# Fitting a minibinder to a DUF2336 domain-containing protein

How does a small protein grip a surface where charged and nonpolar groups lie side by side? This site on a DUF2336 domain-containing protein from Nonomuraea mixes arginines and other polar residues with alanines and a tryptophan. Covering nonpolar surface is generally favorable, but polar groups that lose their water need new partners.

Target sequence: MAVPVSPARVAAWLDNLMGSDWDSVRALSEAIRGDNGGQGPSHQTLMNLLDPTRTTRVEEHTITAIAGFFRQDPVSVERALGIALSPTSQVVLQVNRIEGLRELAILAAQLPACQLLEIQEKIRQAVANGPVQEPAPPTVMPRDSA

Starting binder, 82 residues: MSKKELKHEQYVKFMKEDIVADLKITVKNVDPSVFTDEMIDKFIDNQMAYNAKLWGLEDAPEYEEIYKFAKELFLKLLKEKQ

The two are predicted to dock like this:
Amino acid sequence: MAVPVSPARVAAWLDNLMGSDWDSVRALSEAIRGDNGGQGPSHQTLMNLLDPTRTTRVEEHTITAIAGFFRQDPVSVERALGIALSPTSQVVLQVNRIEGLRELAILAAQLPACQLLEIQEKIRQAVANGPVQEPAPPTVMPRDSA
Amino acid sequence: MSKKELKHEQYVKFMKEDIVADLKITVKNVDPSVFTDEMIDKFIDNQMAYNAKLWGLEDAPEYEEIYKFAKELFLKLLKEKQ
Repeated sequence: MAVPVSPARVAAWLDNLMGSDWDSVRALSEAIRGDNGGQGPSHQTLMNLLDPTRTTRVEEHTITAIAGFFRQDPVSVERALGIALSPTSQVVLQVNRIEGLRELAILAAQLPACQLLEIQEKIRQAVANGPVQEPAPPTVMPRDSA
Repeated sequence: MSKKELKHEQYVKFMKEDIVADLKITVKNVDPSVFTDEMIDKFIDNQMAYNAKLWGLEDAPEYEEIYKFAKELFLKLLKEKQ
């Protein structure tokens, strides 16, 4: 499936990932393919992506191969490319507002939607039932002792 | 302006765009009354850290200006929803 992208964002995203470590598009294409079972973008595809005026659509498998090679999580890639947020990404953003769950949300974004829904229900249950480990309220309230 | 400075400026622009999108979608999808002052600060801190890392801007001189912009925008959006 091809997704709409901003050509300027795609070029900046790939250029930022390449940094100073990758100065050959052909070498990068070969490395990505080596990491991805022989599958991945050609050097010409990478050259086109780096042109900030050219690429308005990218195949999902191309994005996935590049992101996998550079160890980028899917939510980070969607944000960098300015892609419309999937339901999975929306869940991650909503969970990100809760202290301490950002890392979990990033991991969860790598899961199929059906597994995410199961995890959401488990988290909902835990929040309703488990986060309070305070002692039961005392029968006698503490005195106001300023 | 050097090519490096133009590239940096572009990344700052993208970081700001990303933060604006995150703030708007959050306000659209969440009851504003759940945001205490502390939760607002933590939320903006998390958005800054996440979006700065995407573009390598964790140590950028613009970081504090972007933070202030993001917090002011978020407070404005929350108030408009109420």

All structures and binding effects described here are computed, and none has been measured.

On the binder's first helix, Lys7 forms a salt bridge with target Asp15, Glu17 and Asp18 with target Arg9, and Asp22 with target Arg79. Binder Tyr11, Phe14 and Ile25 supply packing, as do Tyr50, Leu54 and Trp55 on the second helix. Each candidate is made from, and compared with, the best design so far, called the incumbent.

## K7P + K42M

K7P + K42M is predicted to be harmful, so the starting design stays. Binder Lys7 pairs with target Asp15, whereas Lys42, on the binder's second helix, has no lasting partner. Proline removes a charge and tends to disrupt helices, making it the likelier cause. The candidate cannot be placed reliably on the target, so this is an inference from the old contacts.

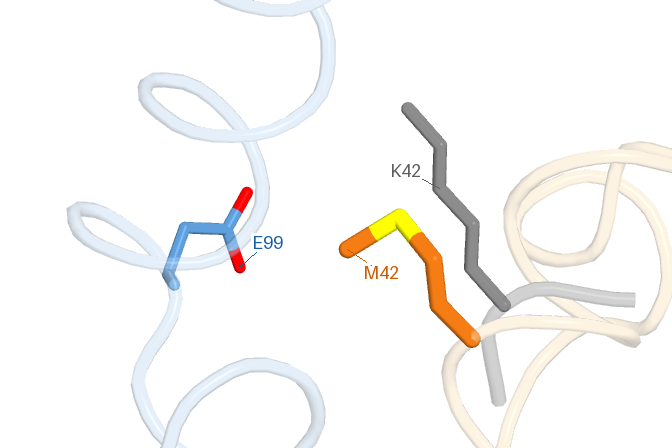
Binder K42M near target Glu99, with the old side chain gray, the new one orange and the target residue blue. The close-ups each come from a single predicted structure, whose polar contacts are dashed; the text counts only contacts that most of the models share.

## D22Q + V30D + Y50S

This candidate, D22Q + V30D + Y50S, is expected to reduce affinity sharply. Glutamine gives up the charge facing target Arg79. Serine is much shorter than binder Tyr50, which lies against that arginine and hydrogen-bonds to target Ser76. The binder's loop residue Val30 has no persistent contact to lose, though any of the three replacements could contribute.

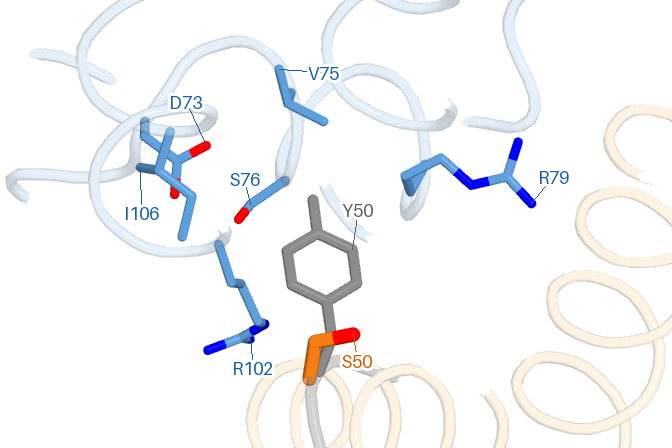
Binder Y50S, overlaid on the incumbent's pose, near target Ser76 and Arg79.

## V30Q + W55M

V30Q + W55M is predicted to be severely damaging. Binder Trp55 spreads its broad ring across target Ala12, Trp13 and Ala80. Methionine is also nonpolar, but its slim, flexible chain probably covers that patch poorly. An effect of the loop replacement cannot be excluded.

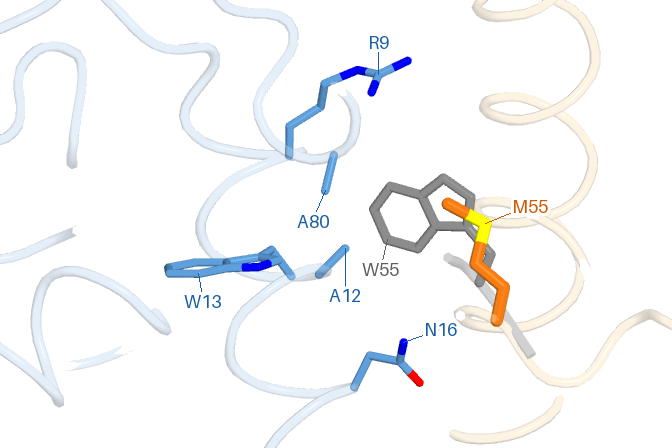
Binder W55M, overlaid on the incumbent's pose, near target Ala12, Trp13 and Ala80.

## F14T + Y50W

Together, F14T + Y50W are expected to hurt badly. Binder Phe14 rests on target Ala8, Arg9 and Ala12, a span that threonine is unlikely to cover. Tryptophan adds bulk at binder position 50 while removing the hydroxyl that bonds to target Ser76. A gap, crowding or both could be responsible.

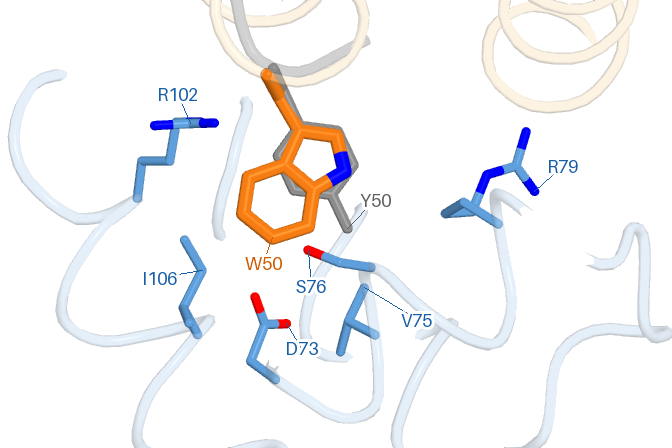
Binder Y50W, overlaid on the incumbent's pose, near target Ser76 and Arg79.

## F14S + D22T + I25S

The combination F14S + D22T + I25S is predicted to be very harmful. Small polar side chains replace three contacts along the first helix: the ring over target Ala8, Arg9 and Ala12, the charge facing target Arg79, and the hydrocarbon against target Leu85. Their individual costs cannot be separated.

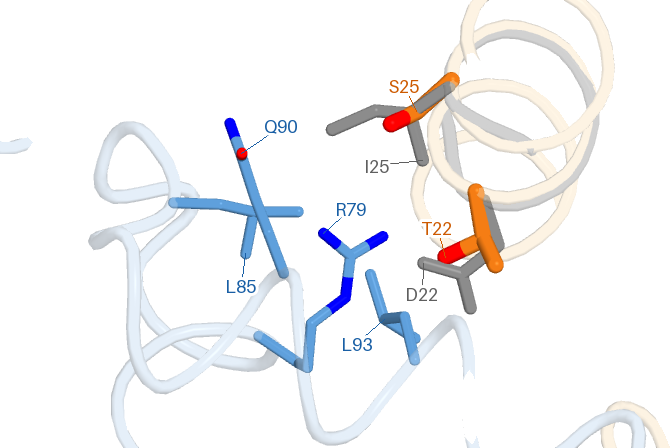
Binder D22T + I25S, overlaid on the incumbent's pose, near target Arg79 and Leu85.

## E17L + D18E

E17L + D18E is expected to reduce affinity greatly. Both original acids pair with target Arg9, and binder Asp18 also meets target Arg79 through packing and a backbone hydrogen bond. Leucine cannot form a salt bridge. Glutamate keeps the charge but extends it by one carbon, which may spoil the fit between the arginines.

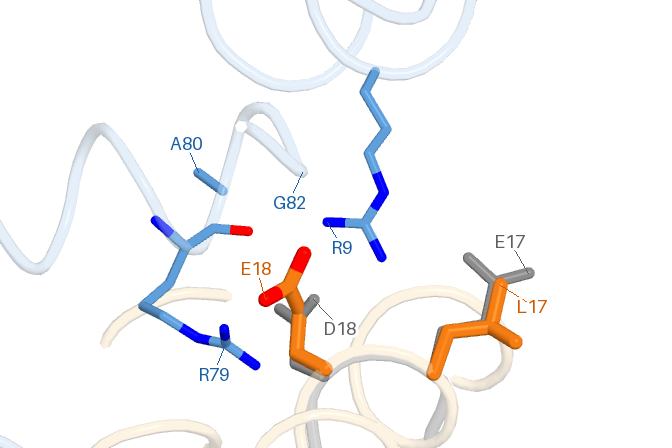
Binder E17L + D18E, overlaid on the incumbent's pose, near target Arg9 and Arg79.

## Y11N + K24R

The pair Y11N + K24R is expected to hurt. Binder Tyr11 lies against target Ala12 and Asn16, and asparagine may be too short to take its place. K24R preserves the charge at a first-helix position with no regular target partner, so it seems the less likely cause.

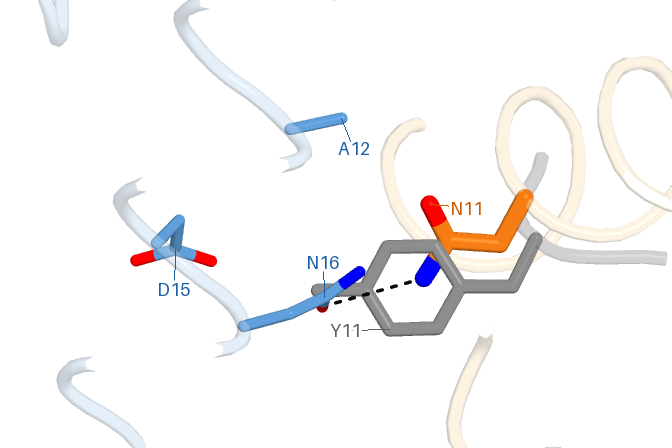
Binder Y11N near target Ala12, Asp15 and Asn16.

## F14E + D22Y + F35Y

F14E + D22Y + F35Y is predicted to be highly damaging, and the starting design remains the incumbent. Glutamate brings a charge to the patch around target Ala8 and Ala12, while tyrosine removes one opposite target Arg79. Both look like chemical mismatches. Binder Phe35, in a loop, has no consistent target contact in the incumbent.

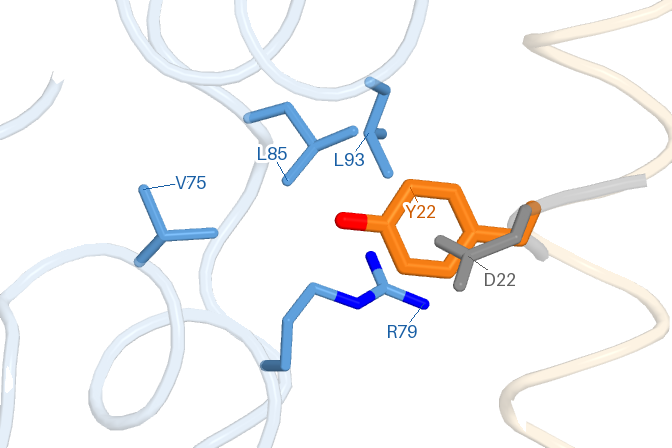
Binder D22Y, overlaid on the incumbent's pose, near target Arg79 and Leu85.

## Q47A + Y50D

Q47A + Y50D is predicted to be helpful, and this candidate becomes the incumbent. Binder Tyr50 contacts target Ser76 and Arg79, whereas the new Asp50 lies against target Arg97 and forms a salt bridge with it. One helical turn away, binder Ala47 touches the same arginine, where Gln47 has no lasting contact.

The binder also shifts. Its Asp22 gains a salt bridge to target Arg97, its Asn29 hydrogen-bonds to target Gln90 and touches Gln94, and its Ile25 leaves target Leu85. Plausibly, alanine makes room for the arginine while aspartate attracts it, but neither replacement is tested alone.

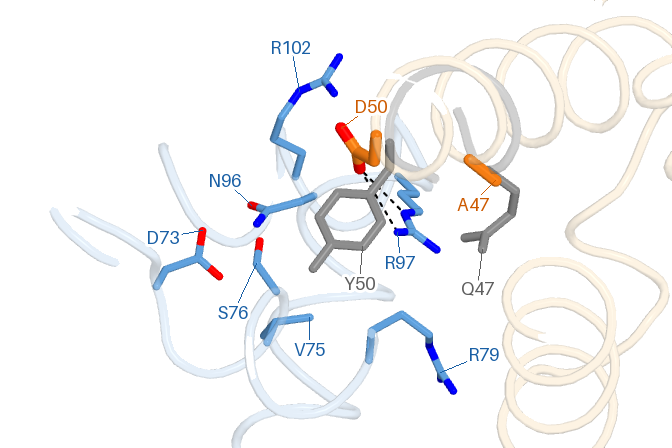
Binder Q47A + Y50D near target Ser76, Arg79 and Arg97.

## Y11R + K16I + L54I

Y11R + K16I + L54I is expected to enhance affinity greatly, and all three replacements are carried forward. In the outgoing incumbent, binder Tyr11 rests on target Ala12 and Asn16 and hydrogen-bonds to their backbones and to target Asp15. The new Arg11 keeps only the packing against Asn16. Binder Leu54 touches target Arg79 and Ala80 and makes a backbone hydrogen bond to target Asn16, while Ile54 instead meets target Ser76.

Binder position 16 has no sustained contact before or after. Elsewhere, binder Lys7 gains packing against target Asp15, and binder Asn29 leaves target Gln94. These contacts do not explain so large a gain.

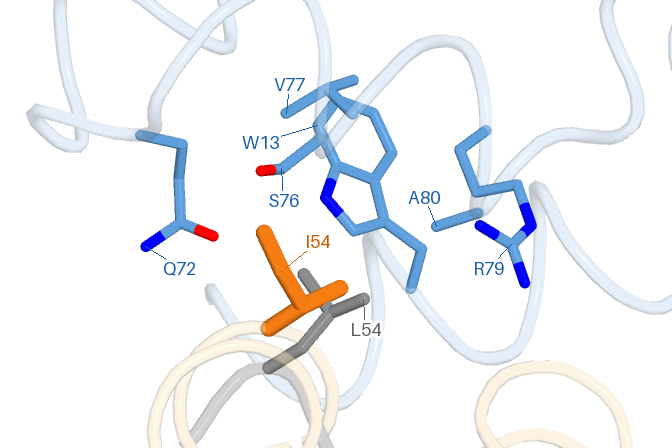
Binder L54I near target Ser76, Arg79 and Ala80.

## I19G + F43Q + G56Q

Against the new incumbent, I19G + F43Q + G56Q is predicted to be very harmful. Binder Phe43, on the second helix, now covers target Arg97 and Ile98, a nonpolar contact that glutamine would reproduce poorly. Binder Ile19 has no steady partner on the target, but glycine could loosen its helix. The binder's loop residue Gly56 only grazes target Asn16.

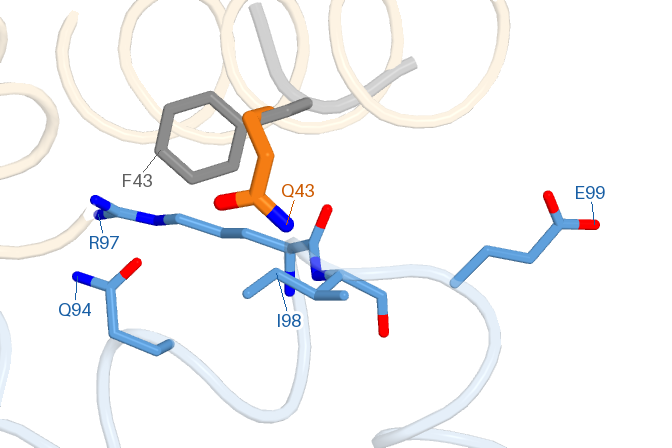
Binder F43Q, overlaid on the incumbent's pose, near target Arg97 and Ile98.

## F14E + T26Q + F35I

F14E + T26Q + F35I is expected to hurt severely. Glutamate again displaces the ring over target Ala8, Arg9 and Ala12, and the nearby arginine evidently does not rescue this combination. Binder Phe35 now sits against target Ile98, so shrinking it may cost packing too. Binder Thr26, on the first helix, merely brushes target Gln94.

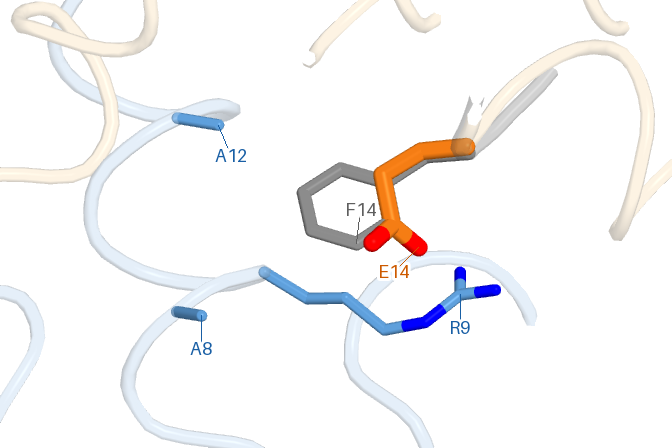
Binder F14E, overlaid on the incumbent's pose, near target Ala8, Arg9 and Ala12.

## A47V + D50E + N51I

The replacements A47V + D50E + N51I are predicted to be strongly damaging. All three positions face target Arg97: binder Ala47 and Asp50 press against it, Asp50 pairs with its charge, and Asn51 makes glancing contact. A branched valine and a longer acid may disturb a close fit, even with the charge preserved.

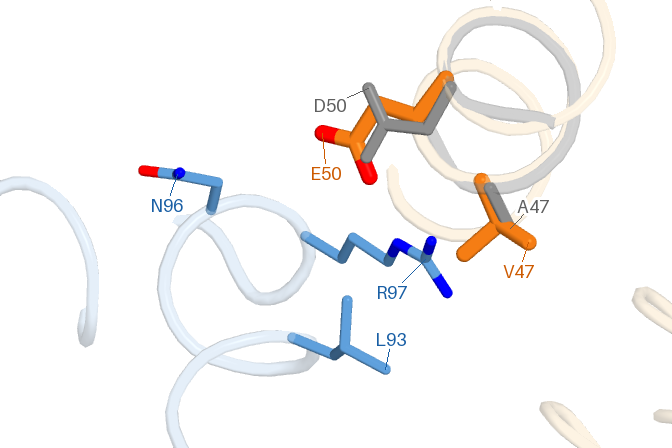
Binder A47V + D50E, overlaid on the incumbent's pose, near target Asn96 and Arg97.

## D18N + F35Y

D18N + F35Y is expected to reduce affinity steeply. Asparagine resembles binder Asp18 in shape but lacks the charge for its salt bridge with target Arg9. Tyrosine adds a hydroxyl to the ring against target Ile98, possibly burying a polar group without a partner. Either small change could matter.

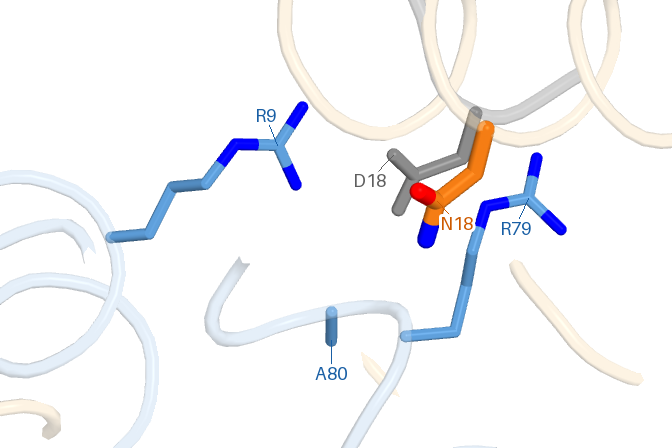
Binder D18N, overlaid on the incumbent's pose, near target Arg9 and Arg79.

## D22N + K42F

The candidate carrying D22N + K42F is predicted to suffer severe damage to binding. Binder Asp22 bridges target Arg79 and Arg97, while binder Lys42 now lies along target Glu99 and pairs with its charge. Neutral replacements can keep none of these salt bridges, which probably explains the result.

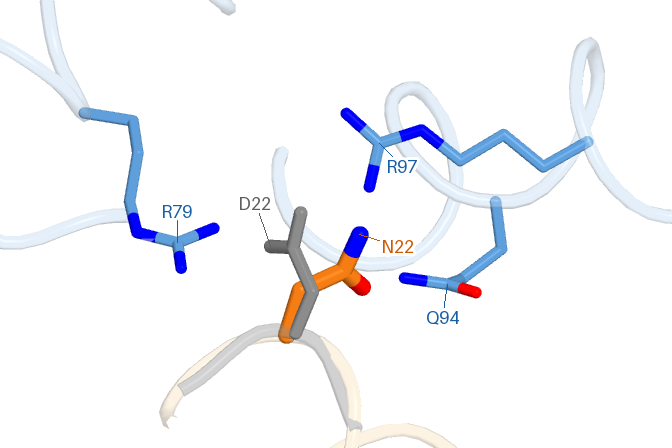
Binder D22N, overlaid on the incumbent's pose, near target Arg79 and Arg97.

## F14H + D22N

F14H + D22N is predicted to be highly harmful. The charge between target Arg79 and Arg97 is again removed, and histidine offers target Ala8, Arg9 and Ala12 a smaller, more polar ring. Suspicion of D22N grows, although it never appears alone.

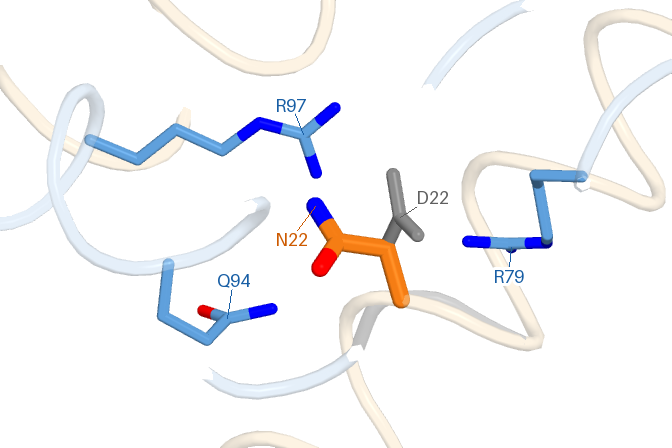
Binder D22N, overlaid on the incumbent's pose, near target Arg79, Gln94 and Arg97.

## N46D + A47E + I54L

N46D + A47E + I54L is expected to hurt greatly, so the incumbent stays. Binder Asn46 hydrogen-bonds to the backbone of target Arg97, and both it and binder Ala47 lie against that residue. More acid near an arginine sounds attractive, but aspartate lacks asparagine's hydrogen-bond donor, and glutamate may crowd the site or repel binder Asp50. Restoring leucine also alters the side chain facing target Ser76, with an unknown share in the loss.

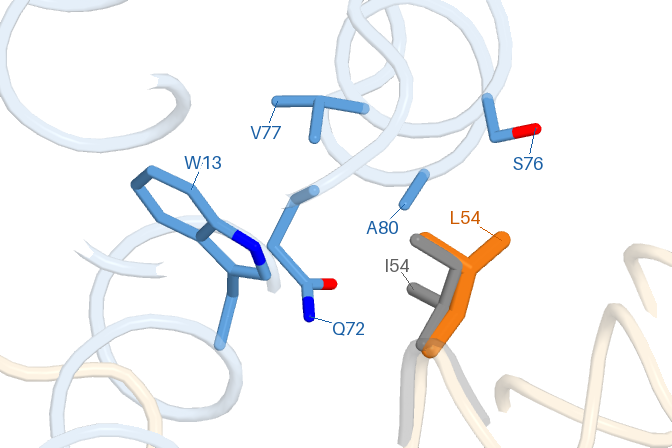
Binder I54L, overlaid on the incumbent's pose, near target Ser76 and Ala80.

## The resulting design and what the target wants

The best design carries Y11R + K16I + Q47A + Y50D + L54I, which together are expected to enhance affinity greatly over the start. Its interface is predicted with confidence.

Final sequence: MSKKELKHEQRVKFMIEDIVADLKITVKNVDPSVFTDEMIDKFIDNAMADNAKIWGLEDAPEYEEIYKFAKELFLKLLKEKQ

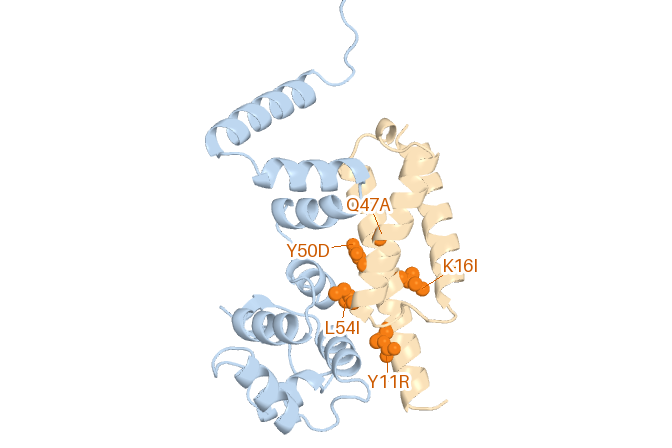
The whole final complex, with the target pale blue, the binder pale orange and side chains that differ from the start as orange spheres.

The predictions favor carefully placed acids facing the target's arginines: binder Glu17 and Asp18 at target Arg9, binder Asp22 between target Arg79 and Arg97, and binder Asp50 at target Arg97. Beside that last arginine, the favored binder has a small Ala47 and a hydrogen-bonding Asn46. Its Lys7 and Lys42 answer target Asp15 and Glu99.

They also favor aromatic rings over nonpolar patches: binder Phe14 on target Ala8 and Ala12, binder Trp55 on target Ala12, Trp13 and Ala80, and binder Phe35 and Phe43 on target Ile98. Binder Arg11, Ile16 and Ile54 are supported only as a set.

Because every candidate combines replacements, advice about single positions remains an inference. With that limit, the predictions argue against neutralizing or lengthening the paired acids, making the rings smaller or more polar, crowding target Arg97, and introducing proline or glycine into the binder's first helix.